# A helical minibinder against a YkgJ family cysteine cluster protein

A tryptophan projected from a helix of the target, a YkgJ family cysteine cluster protein from Planctomycetota, offering a broad aromatic surface amid charged side chains. The starting design, a 63-residue minibinder, laid two helices against it.

Target sequence: MSDNTPTPHPCARCATMQKTCCQRAEILVTDGDLGRIAKHTGHRDFWHRRRPTDPAYFERDPDDPNWLRLAIAPDGTRQVLRRRPGGDCTFLGAKGCVLPTDVRPLVCRLYPFVFNEKRLLGEDPDYCPVKRLAPDGKGMLKVLDMREADGERWRRQLYEELWSDLEAADAAGTAEPTATIRTADRPRPC

Starting binder: NLFNEKSGGRLRMIYDFLEDMHDELLDLYQEAVEEGDKEAQREIASLIVAVNKAMKKVEELMQ

A model of the two together, with the target as the first chain:
Amino acid sequence: MSDNTPTPHPCARCATMQKTCCQRAEILVTDGDLGRIAKHTGHRDFWHRRRPTDPAYFERDPDDPNWLRLAIAPDGTRQVLRRRPGGDCTFLGAKGCVLPTDVRPLVCRLYPFVFNEKRLLGEDPDYCPVKRLAPDGKGMLKVLDMREADGERWRRQLYEELWSDLEAADAAGTAEPTATIRTADRPRPC
Amino acid sequence: NLFNEKSGGRLRMIYDFLEDMHDELLDLYQEAVEEGDKEAQREIASLIVAVNKAMKKVEELMQ
Repeated sequence: MSDNTPTPHPCARCATMQKTCCQRAEILVTDGDLGRIAKHTGHRDFWHRRRPTDPAYFERDPDDPNWLRLAIAPDGTRQVLRRRPGGDCTFLGAKGCVLPTDVRPLVCRLYPFVFNEKRLLGEDPDYCPVKRLAPDGKGMLKVLDMREADGERWRRQLYEELWSDLEAADAAGTAEPTATIRTADRPRPC
Repeated sequence: NLFNEKSGGRLRMIYDFLEDMHDELLDLYQEAVEEGDKEAQREIASLIVAVNKAMKKVEELMQ
């Protein structure tokens, strides 16, 4: 007797094999992200400010020199999605993210693109077991049907919104957090 | 018609010019950070925001 169940979305299959970014990452949100999500959900109780615990978030990236000031406030905190007690993102459902793509935080739309302020840099090789999800040798971008044009548009929008947020915050004036230079050969955590 | 094929080519040129301005402003912002000049940081950030808005508008007109 054959099973006619459709093949699960690659992100749902990835979640069953290993922890996803929705279970591991501190998901940065811009004020624009907050507005879009609040409009969709009807409430604002899905985010908070917190200080990242992984010191990699505070490492200065020579290839993206404004990132720390854009992503982290001078008090060392940033806007992130809330997590459930088990560590899952508050929007992670049984079939993956419950938010429509155009409502998701921009960093979630961009992943697994690696990027800096000026361009896309390729794909994060460590996110999912791409060989099990795309055995024909194609990368995760192809499995997800992600186009570079969409990634570039989302990257530009992300930095547009981060700069607007920084401008608004700079009216208050504050000291910068201390930073060390990133030395890891893996992608910068978003 | 501002948005015909000839205007589309001119809008592409304007977008490319704005990109060059944006790149220069990013460099100036870093110099202001390195010098600790907070007033310059605020002023340059405001320019970056304005250029971002202009680029977004030009991109919308080209679609």

The binder's Leu26 and Tyr29, on helix 1, and Ala45, Ile48 and Val49, on helix 2, surrounded this tryptophan, the target's Trp163. Residues named here with numbers below 60 belong to the binder, and the rest to the target.

All structures and outcomes came from computational predictions, and no affinity was measured. Each trial edited the best design so far, the incumbent, and was compared with it.

## Along the tryptophan's helix

Trial 1 made two edits in helix 2: alanine 45 to leucine and glutamate 59 to aspartate. Ala45 had touched the target's Trp163, and Glu59 had formed a salt bridge with Arg156. The predicted effect was positive, and both edits entered the incumbent. Leu45 reached beyond Trp163 to Leu166, Glu167 and Asp170, while Ser46 lost its hydrogen bond to Glu167. Asp59 made no steady contact, and the binder's Glu19 paired with Arg156 instead. Broader packing may have helped, but neither edit was tested alone.

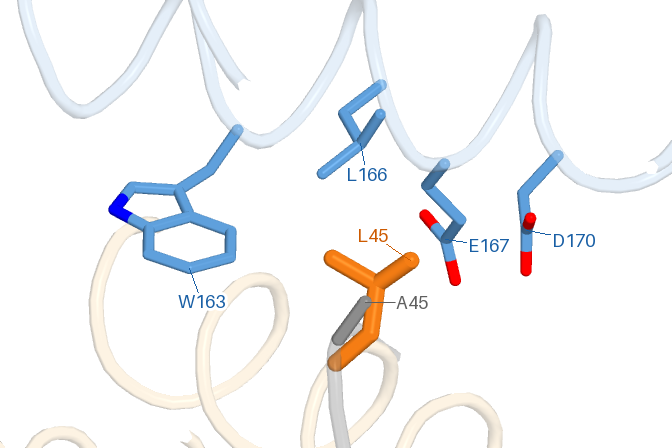
Alanine 45 to leucine beside Trp163, Leu166, Glu167 and Asp170, with the old side chain gray, the new one orange and target residues blue. In every panel, a dashed line is a polar contact in that particular model; the text goes by what most predictions agree on, which may be fewer bonds.

Trial 2 changed glutamate 19 to proline in helix 1, where the glutamate had just paired with Arg156. A predicted loss followed, and the incumbent stayed. Pro19 had no lasting target contact and Leu45 left Asp170, although Asp23 and Gln41 found contacts elsewhere. Proline removed both a charge and a backbone hydrogen-bond donor within a helix, and either could have mattered.

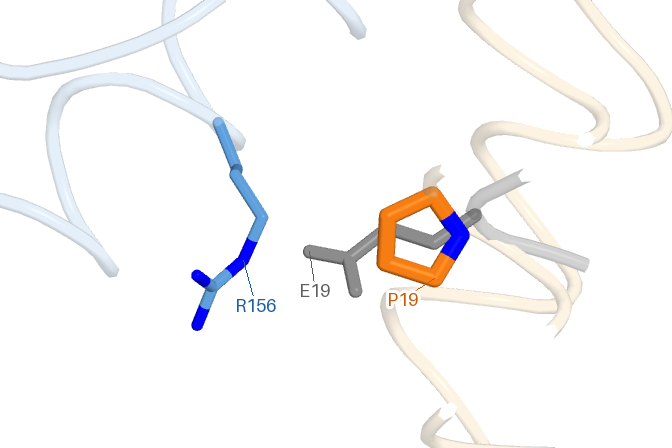
Glutamate 19 to proline, shown with the target's Arg156.

Trial 3 changed asparagine 52 to tyrosine, at a helix 2 position that had rested against Glu160. This brought a predicted gain, and Tyr52 was carried forward. It packed against the target's Glu117, Tyr159, Glu160 and Trp163 and hydrogen-bonded to Glu117, as the binder's His22 now did too. The Glu19 salt bridge and Leu45's contact with Asp170 lapsed. Tyrosine probably suited this mixed surface because its ring could meet the aromatic residues while its hydroxyl reached a carboxylate.

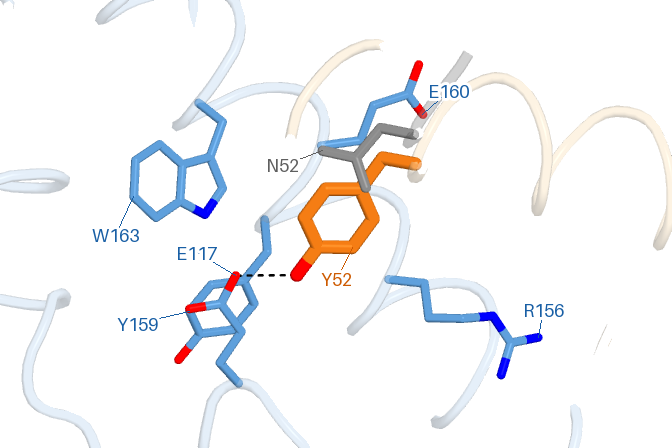
Asparagine 52 to tyrosine among the target's Glu117, Arg156, Tyr159, Glu160 and Trp163.

## The rim at Pro65 and Asn66

Trial 4 changed glutamine 30 to glutamate. From helix 1, Gln30 had lain against Pro65 and hydrogen-bonded to Asn66. The predicted effect was neutral, so the glutamine remained. Glu30 only grazed those residues, and the binder's Arg42 lost a salt bridge to Asp170. These polar contacts apparently contributed little.

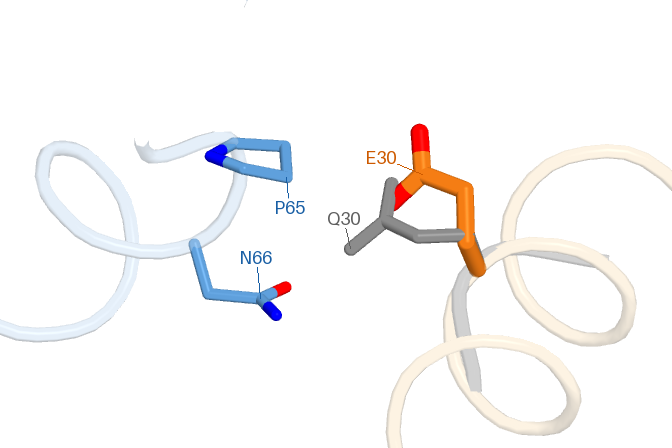
Glutamine 30 to glutamate next to the target's Pro65 and Asn66.

## Helix 2 over Trp163 and Glu167

Trial 5 changed valine 49 to lysine, replacing a side chain seated on Trp163 and Glu167. The result was a large predicted loss, and valine was retained. Lys49 formed a salt bridge with Glu167 and touched Ser164, but the binder shifted, and both position 49 and Leu26 came off Trp163. The new charge pair seemed a poor exchange for nonpolar cover on the tryptophan.

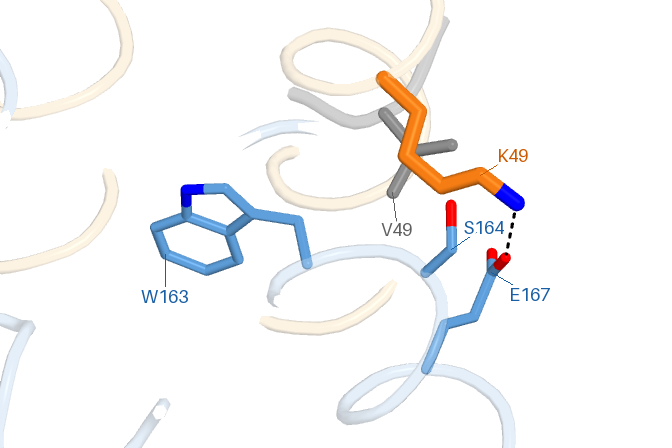
Valine 49 to lysine, with the target's Trp163, Ser164 and Glu167.

Trial 6 changed leucine 45 to threonine. In the incumbent, the leucine had spread across Trp163, Leu166, Glu167 and Ala172. The predicted effect was positive, making this variant the incumbent. Thr45 kept just Trp163 and Glu167, while farther along helix 2, Lys56 gained a hydrogen bond to Gln157 and a salt bridge with Glu160. A more compact side chain may have let the whole helix settle better, even though it touched less itself.

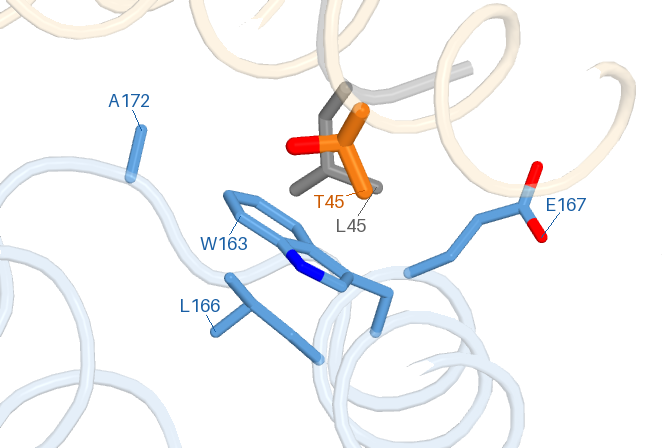
Leucine 45 to threonine near the target's Trp163, Leu166, Glu167 and Ala172.

Trial 7 combined isoleucine 48 to threonine with aspartate 59 to alanine. Ile48 had pressed against Trp163, and Asp59 had by now formed a salt bridge with Arg156. The predicted effect was strongly negative, and neither edit was kept. The variant could not be placed reliably on the target, so its contacts were unknown. Reduced nonpolar packing, the missing charge or both could have been responsible.

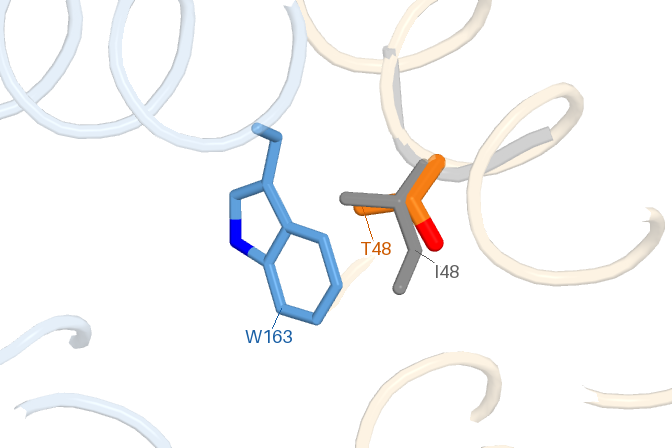
Isoleucine 48 to threonine beside the target's Trp163, with the variant superimposed on the earlier design's pose.

## The loops flanking the site

Trial 8 changed glutamine 41 to leucine in helix 2, where the glutamine had only brushed Ala172. It produced a large predicted loss and was discarded. Leu41 scarcely reached Gly173, yet helix 1 lost the contacts of Asp23 with Lys118, Leu26 with Trp163 and Val33 with Arg69. The slight contacts at position 41 did not explain such widespread disruption.

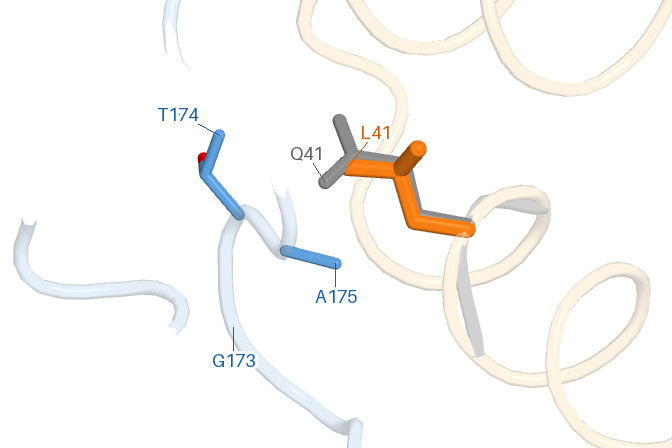
Glutamine 41 to leucine near the target's Gly173, Thr174 and Ala175, with the old binder superimposed on the new pose.

Trial 9 paired aspartate 23 to serine with serine 46 to tyrosine. Asp23, on helix 1, had made a salt bridge with Lys118, and Ser46, on helix 2, a hydrogen bond to Glu167. The prediction was essentially unchanged, and the incumbent stood. Ser23 hydrogen-bonded to Lys118, which Leu26 now also touched, while Tyr46 hardly met Glu167. Neither original interaction looked essential, though opposing effects could have cancelled.

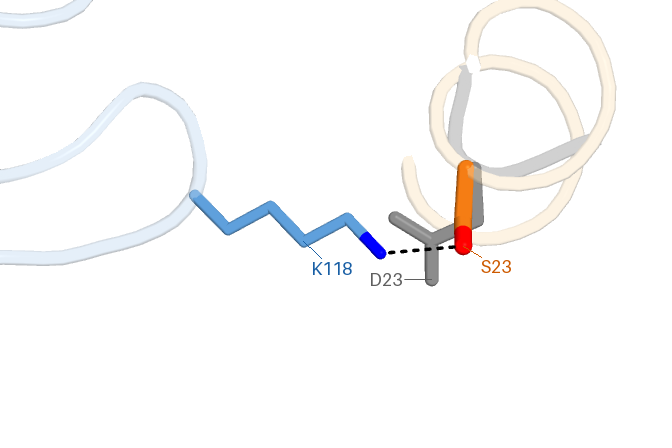
Aspartate 23 to serine beside the target's Lys118.

## Aromatic side chains around Trp163

Trial 10 changed tyrosine 29 to leucine in helix 1. The tyrosine had spanned Asn66, Arg69 and Trp163. The predicted loss was large, so Tyr29 stayed. Leu29 retained only Trp163, and Asp23, Leu26 and Gln30 lost their respective contacts with Lys118, Trp163 and Pro65. Gln41 and Thr45 picked up contacts at Gly173 and Ala172. Hydrophobicity alone seemed insufficient here, with the ring's reach probably holding helix 1 across both parts of the site.

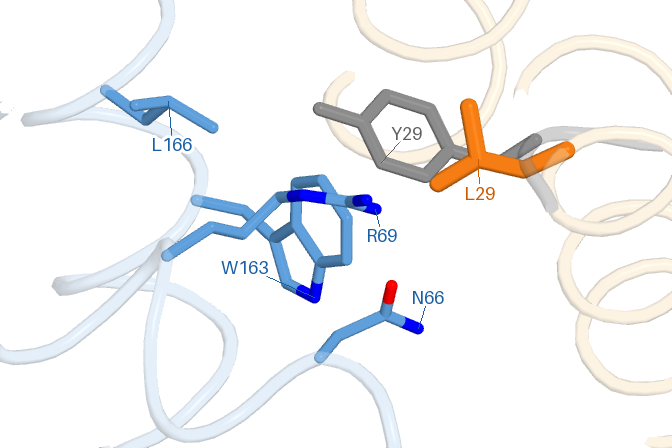
Tyrosine 29 to leucine among the target's Asn66, Arg69, Trp163 and Leu166.

Trial 11 changed serine 46 to lysine and tyrosine 52 to arginine. Ser46 had hydrogen-bonded to Glu167, while Tyr52 had bonded to Glu117 and lain against it, Arg156, Tyr159, Glu160 and Trp163. Together the edits had a strongly negative predicted effect and were dropped. Lys46 touched Glu167. Arg52 kept Tyr159, Glu160 and Trp163 and bonded to the Arg156 backbone, but lost Glu117. Contacts from Tyr15, His22 and Asp23 also lapsed. Given trial 3, losing the tyrosine was a plausible cause, though Lys46 could not be excluded.

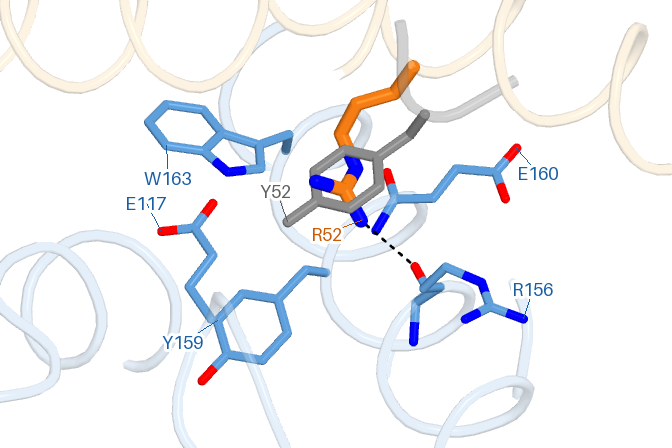
Tyrosine 52 to arginine, with the target's Glu117, Arg156, Tyr159, Glu160 and Trp163.

## Between Arg156 and Asp170

Trial 12 changed methionine 55 to glutamate, at a helix 2 position without a consistent target contact. There was no appreciable predicted gain or loss, and methionine remained. Glu55 likewise found no partner, while Tyr15 stopped packing against Arg156 and His22 let go of Glu117. An added negative charge apparently offered little without a salt bridge to make.

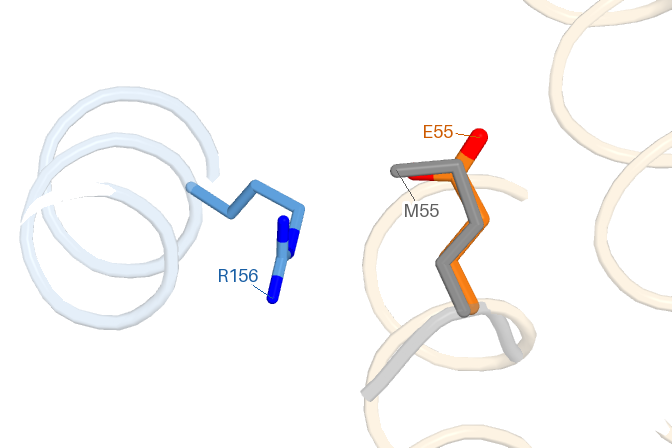
Methionine 55 to glutamate, shown with the target's Arg156.

Trial 13 joined leucine 26 to proline with arginine 42 to tryptophan. Leu26 had rested on Glu117 and Trp163, and Arg42, on helix 2, had lain against Asp170 in a salt bridge. A large predicted loss left the incumbent in place. The binder moved, bringing Pro26 against Pro65 and Trp42 against Asp170 and Gly173. Tyr15 lost Arg156, and Gln30 its bond to Asn66. Proline may have distorted helix 1 and exposed Trp163, but its effect was inseparable from that of the lost salt bridge.

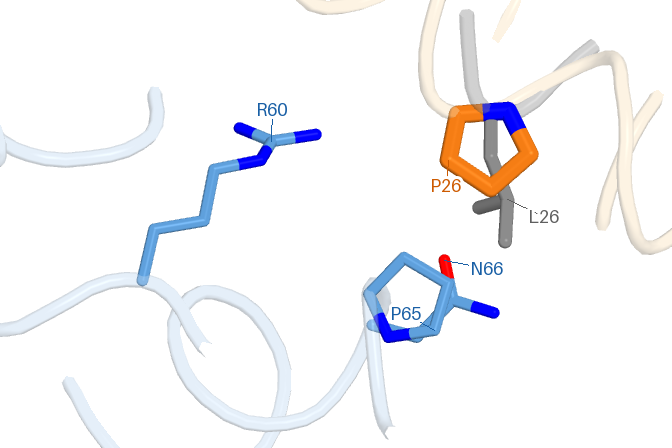
Leucine 26 to proline near the target's Arg60, Pro65 and Asn66, with the old binder superimposed on the new pose.

Trial 14 changed threonine 45 to valine, where threonine had contacted Trp163 and Glu167. The predicted effect was negligible, and Thr45 was kept. Val45 touched the same residues, although Lys56 lost its hydrogen bond to Gln157. Valine resembles threonine with a methyl in place of the hydroxyl, so the compact, branched shape probably mattered more than polarity.

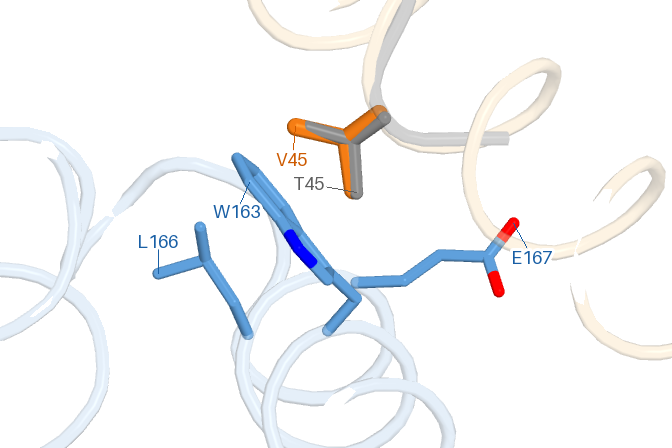
Threonine 45 to valine beside the target's Trp163, Leu166 and Glu167.

## Charged neighbours of the tryptophan

Trial 15 changed valine 33 to serine and lysine 56 to leucine. Val33, on helix 1, had touched Arg69, while Lys56 had bonded to Gln157 and paired with Glu160. The prediction stayed about level, and neither edit was adopted. Ser33 hydrogen-bonded to Arg69, and Leu56 lay against Arg156, Gln157 and Glu160. Tyr29 gained hydrogen bonds to Arg69 and the Ala172 backbone, while Gln30 lost its contacts and His22 its bond to Glu117. These outer positions seemed able to trade packing and polar interactions, at least in combination.

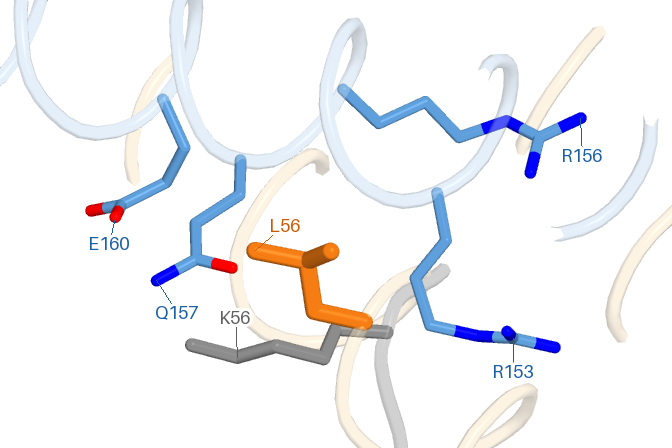
Lysine 56 to leucine among the target's Arg153, Arg156, Gln157 and Glu160.

Trial 16 changed leucine 26 to glutamate, replacing the helix 1 side chain that touched Glu117 and Trp163. The predicted effect was strongly negative, and leucine stayed. Glu26 lost Trp163 and sat close to the equally negative Glu117. Tyr15's packing on Arg156, Lys53's on Glu160 and Lys56's bond to Gln157 also disappeared. Charge repulsion probably compounded the loss of tryptophan contact, a loss shared with Pro26.

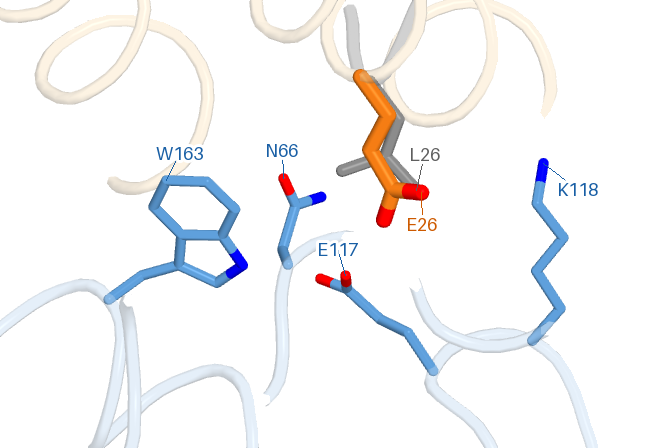
Leucine 26 to glutamate, with the target's Asn66, Glu117, Lys118 and Trp163.

## What the predictions favored

The best design overall came from trial 6, carrying alanine 45 to threonine, asparagine 52 to tyrosine and glutamate 59 to aspartate. It showed a large predicted gain over the start, with a confidently modelled interface.

Final binder: NLFNEKSGGRLRMIYDFLEDMHDELLDLYQEAVEEGDKEAQREITSLIVAVYKAMKKVDELMQ

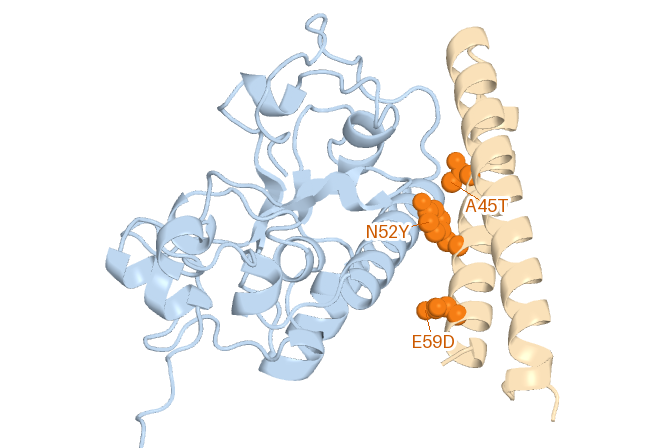
The final complex, with the target pale blue, the binder pale orange and side chains that differ from the start as orange spheres.

The predictions favored enclosing the target's Trp163 from both binder helices. That meant nonpolar side chains at Leu26 and Val49, and probably Ile48, with a compact, branched threonine or valine at 45. They also favored tyrosines that linked the tryptophan to neighbouring loops and helices: Tyr29 toward Asn66 and Arg69, and Tyr52 toward Glu117 and Tyr159.

The outer positions 23, 30, 33, 46, 55 and 56 tolerated certain edits, some tested only in pairs, although Gln41 was sensitive to leucine despite its slight contact. Arg42 and Asp59 complemented the target's Asp170 and Arg156, but their individual worth was unresolved. The predictions disfavored proline within helix 1, leucine in place of Tyr29, a negative charge at 26 beside Glu117, and giving up Trp163 packing at 49 for a salt bridge.